The target is an Ltp family lipoprotein from Enterococcus faecalis.

Target sequence: MEYTNAKIKAEEYINHSSFSKISLYKQLQYEKFSDEAANFAVENISTNWNKQAVNKAKEYMESMDISKEKLKDQLLYEGFTDSEITYALNNI

Starting minibinder sequence: METYFYNFIEEYPDGLLVPLVLRRDGELSEAEVAALVPPEPTEYVVIVRDENGEPLKVYRAER

Folding the sequences together gives this model.
Amino acid sequence: MEYTNAKIKAEEYINHSSFSKISLYKQLQYEKFSDEAANFAVENISTNWNKQAVNKAKEYMESMDISKEKLKDQLLYEGFTDSEITYALNNI
Amino acid sequence: METYFYNFIEEYPDGLLVPLVLRRDGELSEAEVAALVPPEPTEYVVIVRDENGEPLKVYRAER
């Protein structure tokens, strides 16, 4: 079933990278899942979205020369919520 | 049978970072990885991971 396959794929991506809910949805669209299947996957995946933001922030700091001010703007661009970004900046 | 994950971070001239994750069955060469990056970014980093998430290598380039 496409919906179950989309969720399995979303879990695979979360295990190999970090995403906001919106960016994971967009990743599934890139993989050619229907809008309905991608939405089902991100609404039914069990993950800590605050931790996802922390891990993405760490990824950028370890891999790129980025200021904390620019990091905040970047995480917002990627679809993390204000609360997730605040959490991430306080836990890096 | 051999699955690899390619975590791209592409930096554009205005400083915007664009992430993308690609899953491939079979390892891509450095030239193949470079070919997947569009011409607009001025810098990129690609972290290659195995199926268990372990980092295998990092490609970096400035253009």

Every structure and binding outcome described here is a computed prediction, and none has been measured in an experiment.

The first design makes the replacement V21E in the binder and ranks far worse than the starting sequence. V21, on the second strand, rests against the target's Y13 and F19, while its backbone forms a hydrogen bond with the target's Q27. With glutamate, the complex has no reliably predicted arrangement. A carboxylate beside these aromatic rings would probably give up water without gaining a charged partner. The starting sequence remains the current lead.

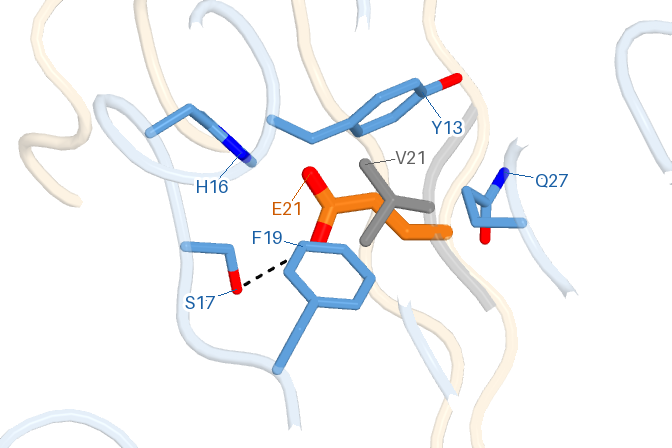
V21E is shown with the old side chain in gray, the new one in orange, and target residues Y13, H16, S17, F19 and Q27 in blue. These views use one predicted model apiece and draw its polar contacts as dashes; the description keeps to bonds found in a majority of the models.

With L22F+I47R, the ranking stays about the same. Phenylalanine lies against the target's Y30, as leucine did. On the third strand, I47 only grazes the target's S63, whereas arginine forms hydrogen bonds to it and to the backbone of neighboring E62. Elsewhere, the binder's G15 and R23 gain contacts, while its E11 and L20 lose theirs. The gains and losses may cancel, and neither replacement is kept.

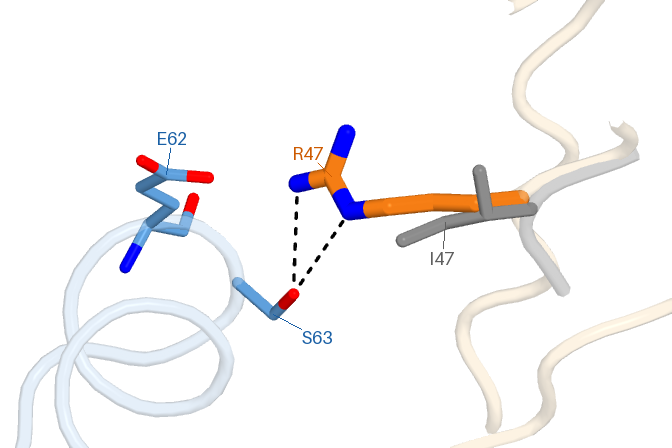
I47R is shown beside target residues E62 and S63.

E11M+R60I underperforms badly in silico. In the current lead, E11 on the first strand leans against the target's M64, and R60 on the fourth donates a hydrogen bond to the backbone of the target's S63. The variant cannot be placed on the target with confidence. Isoleucine has no side-chain donor to maintain that bond, a plausible cause, although this design cannot separate the two replacements.

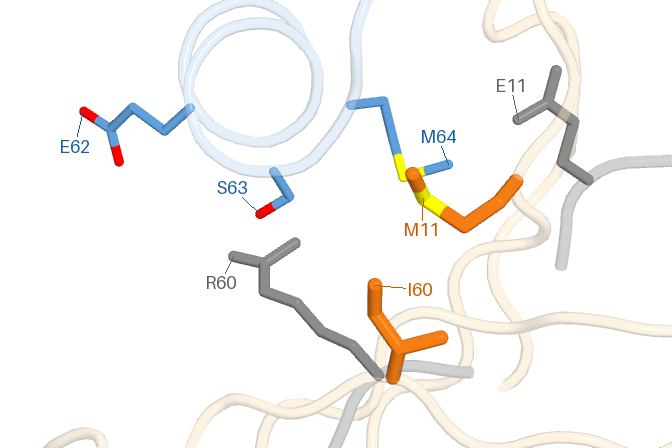
R60I and E11M are shown near target residues E62, S63 and M64, with the variant laid onto the earlier design's pose.

L17E is expected to hurt binding severely. The second-strand leucine nestles among the target's Y60, M64 and Q74, with a backbone hydrogen bond to Q74. Glutamate leaves the binding geometry uncertain. The likely explanation is that this largely nonpolar patch suits a hydrocarbon side chain and offers little compensation for burying a charge.

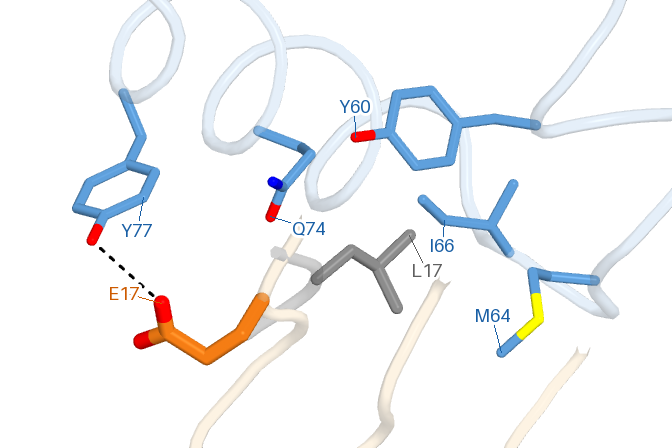
L17E is shown among target residues Y60, M64, I66, Q74 and Y77.

The replacement F5W ranks better than the current lead. On the first strand, phenylalanine contacts the target's E12 and H16. Tryptophan retains these, reaches the target's Y13 and adds a hydrogen bond to H16. Its broader ring and its NH donor seem well matched to a surface that is both aromatic and polar. The gain comes even though the binder's L20 and L22 leave the target's Y30 and V21 loses its backbone bond to the target's Q27. This design becomes the current lead.

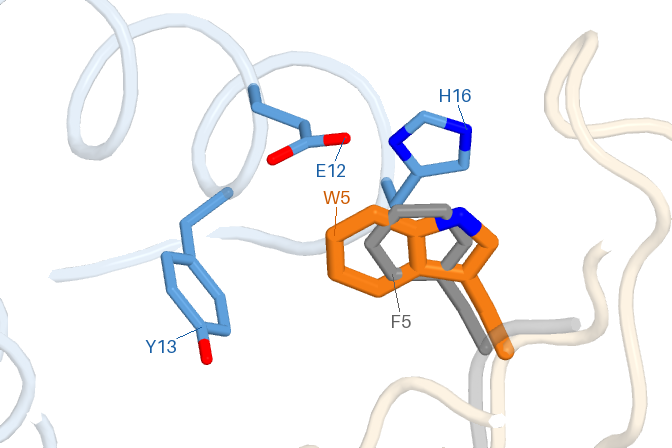
F5W is shown with target residues E12, Y13 and H16.

L20A is expected to help, and it is carried forward with W5. In the current lead, this second-strand leucine has no persistent contact with the target, and alanine has none either. The contacts therefore do not explain the improvement, though trimming an unused hydrophobic side chain could affect the binder's own conformation.

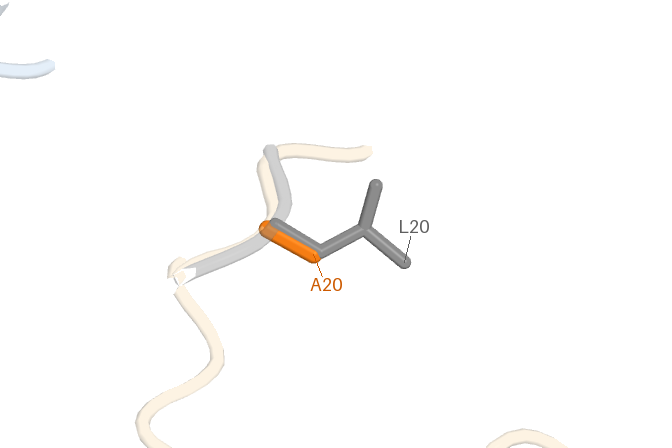
L20A is shown, with no target residue close enough to be drawn.

V18E+E62K outperforms the current lead in silico. V18, on the second strand, makes no lasting contact, but glutamate lies along the target's Y77 and forms a hydrogen bond with it. Tyrosine suits such a partner, offering a ring for the methylene groups and a hydroxyl for the carboxylate. The binder's position 62, on the fourth strand, has no stable contact as either glutamate or lysine. The new bond is an attractive explanation, but the gain belongs to the pair, and both replacements join the current lead.

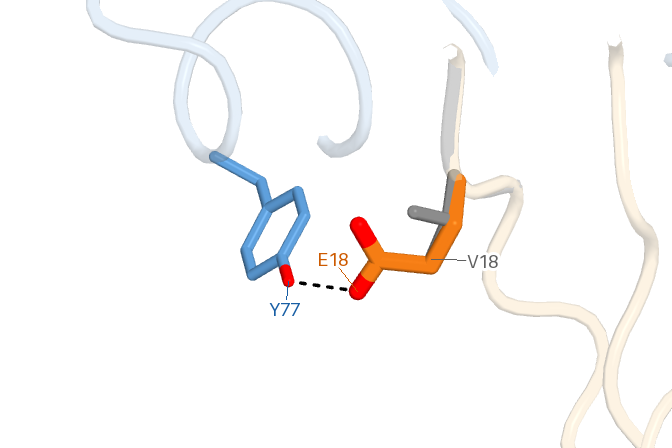
V18E is shown next to the target's Y77.

The combination E18V+D50E ranks far worse. Returning to valine removes both the hydrogen bond and the close contact with the target's Y77. The binder's loop residue 50 only brushes the target's H16, whether it is aspartate or glutamate. Losing the tyrosine interaction may matter, but the loop replacement could also account for the drop.

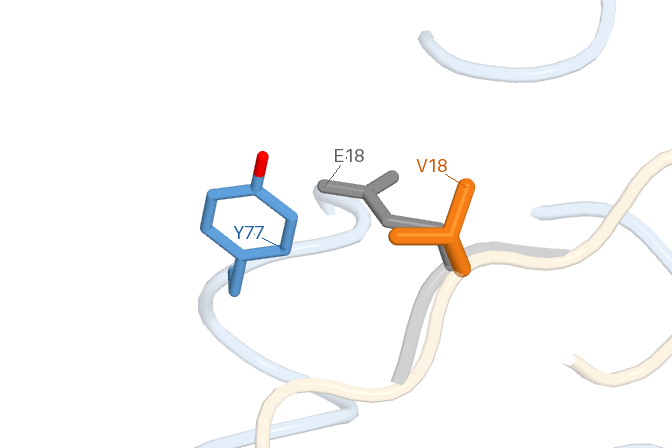
E18V is shown next to the target's Y77.

R49I makes no appreciable difference to the ranking. Arginine on the third strand sits at the fringe of the target's H16, and isoleucine settles more closely against it. The added contact brings no evident benefit, and the current lead keeps R49.

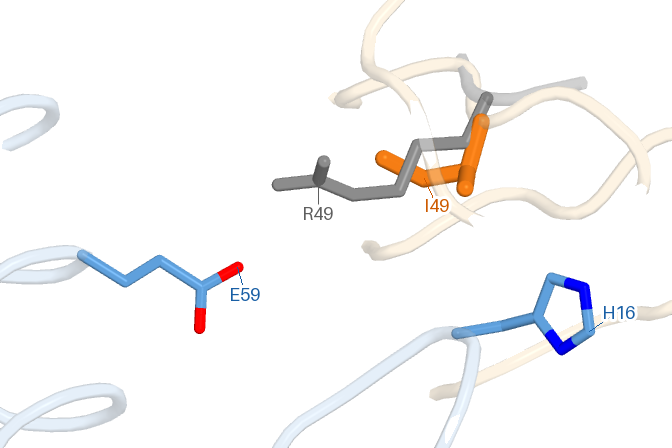
R49I is shown with target residues H16 and E59.

For N7S, the prediction is a far worse ranking. The first-strand asparagine forms a hydrogen bond with the backbone of the target's H16, while the shorter serine bonds to the target's S17 instead. The second strand also rearranges: the binder's L16 leaves the target's Y77, takes over Y60 and M64 from L17, and forms a backbone bond to the target's Q74. Asparagine's reach and amide group may thus help hold the wider interface in register.

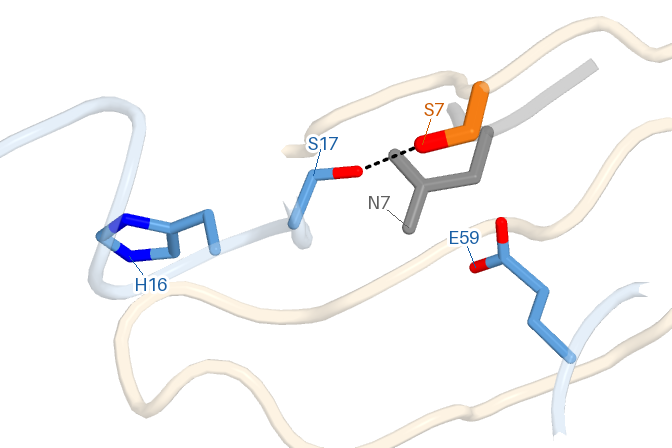
N7S is shown with target residues H16, S17 and E59.

L17S+V21L falls far below the current lead in silico. Serine at binder position 17 gives up the leucine's contacts with the target's Y60, M64 and Q74. The binder's L16 moves in and abandons the target's Y77, while the hydrogen bonds made by the binder's N7 and E18 disappear. Leucine at 21 retains the target's Y13 and F19, adds its H16 and S17, and regains the backbone bond to Q27. Given the result with L17E, loss of L17 is the likelier cause, although V21L is not tested alone.

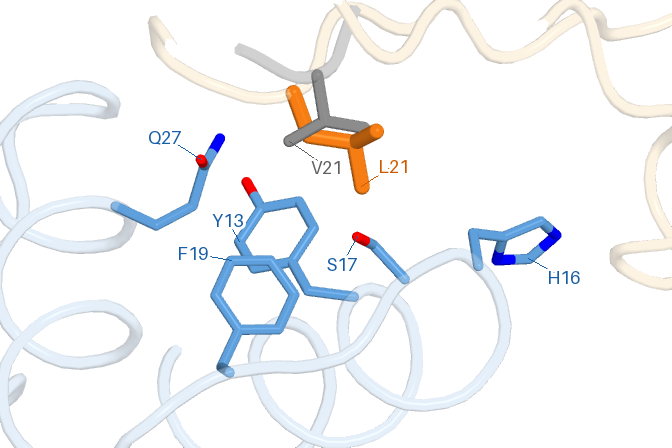
V21L is shown among target residues Y13, H16, S17, F19 and Q27.

R60L is expected to hurt considerably. Leucine cannot reproduce the arginine's hydrogen bond to the backbone of the target's S63 and finds no regular partner of its own. The binder's E11 and V45 also lose contact with the target's M64. The long polar side chain appears to secure this edge of the interface, a reading consistent with the earlier E11M+R60I design.

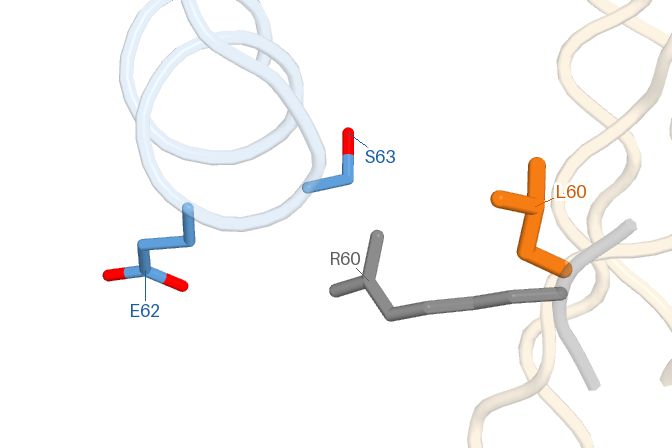
R60L is shown near target residues E62 and S63.

The design with N7D+G15A ranks far worse. In the current lead, N7 bonds to the backbone of the target's H16, and the backbone of G15, on the second strand, bonds to the target's K70. No dependable binding mode emerges for the variant. Aspartate lacks the amide donor of asparagine, and alanine restricts backbone angles open to glycine, so either could be responsible.

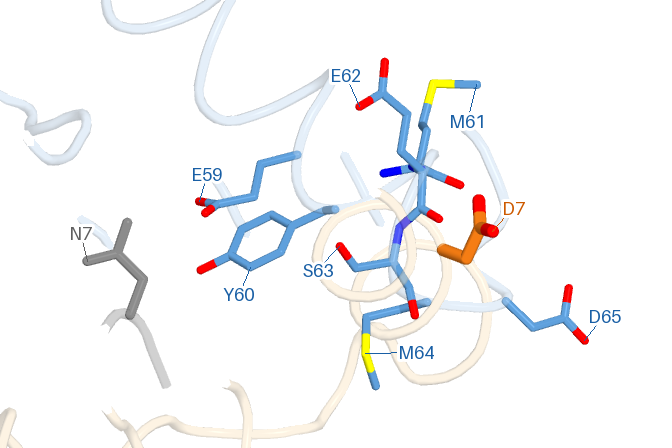
N7D is shown with target residues E59, Y60, M61, E62, S63, M64 and D65, with the variant laid onto the earlier design's pose.

I9V underperforms by a wide margin in silico. I9, on the first strand, fits against the target's E59, Y60 and M64, and with valine the placement of the binder becomes uncertain. Valine is also hydrophobic and branched but has one carbon fewer, which suggests that this site depends on being closely filled.

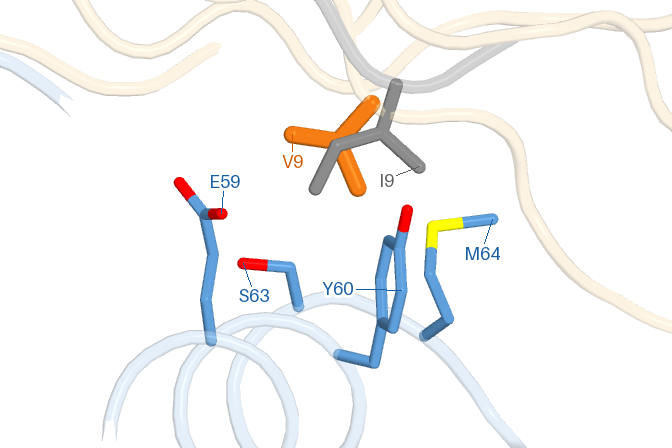
I9V is shown with target residues E59, Y60, S63 and M64, with the variant laid onto the earlier design's pose.

D50E on its own ranks far worse. Both acidic side chains only skim the target's H16, and the binder's V45 loses its contact with the target's M64. These modest differences hardly explain so large a drop, though aspartate may support the shape of the loop. Because D50E is this costly alone, the E18V+D50E result cannot establish the value of E18.

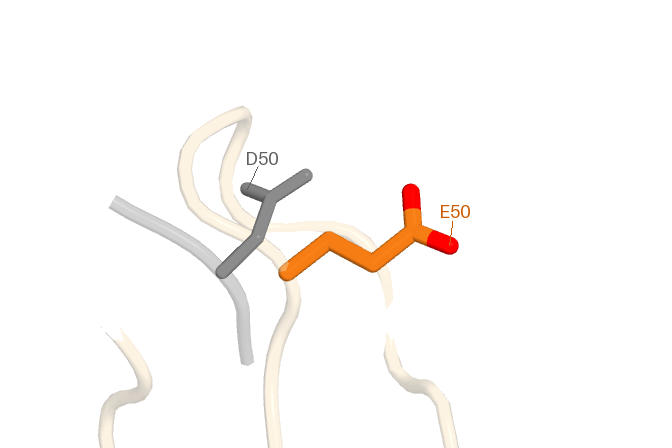
D50E is shown, with no target residue near enough to be drawn.

Y4F leaves the ranking essentially unchanged. Neither ring at this first-strand position engages the target consistently, so the hydroxyl appears dispensable. The current lead retains Y4.

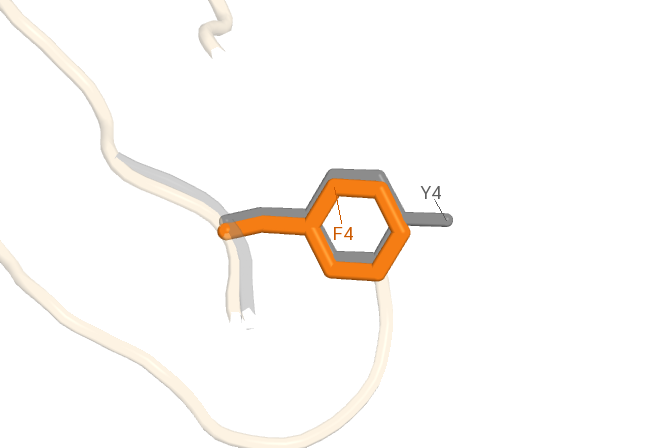
Y4F is shown, with no target residue within drawing range.

The best design overall carries F5W+V18E+L20A+E62K. It ranks far better than the starting sequence, and its interface is predicted with confidence.

Final sequence: METYWYNFIEEYPDGLLEPAVLRRDGELSEAEVAALVPPEPTEYVVIVRDENGEPLKVYRAKR

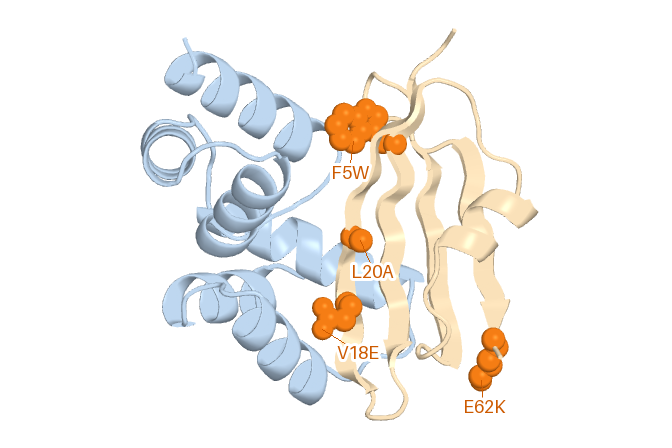
The whole final complex is shown with the target in pale blue, the binder in pale orange, and side chains that differ from the start as orange spheres.

For this target, the predictions favor a close hydrophobic fit around its Y60 and M64, supplied by the binder's I9 and L17 and flanked by E11 and V45. The target's E12, Y13 and H16 suit a broad aromatic donor, tryptophan, at binder position 5, and its Y13 and F19 suit a nonpolar residue such as valine at 21. Among polar contacts, the predictions favor N7 and R60, which reach the target's backbone at H16 and S63. The best design also sets L16 and E18 against the target's Y77 and pairs R23 with its E12, although E18 is supported only together with the binder's K62. Away from the main contacts, alanine is preferred to leucine at binder position 20, and aspartate to glutamate at 50.

The replacements to avoid, by these predictions, are a negative charge at 17 or 21, a shorter side chain at 7 or 9, and an aliphatic residue at 60. Extra contacts from 47 or 49 bring no predicted gain in the designs tried.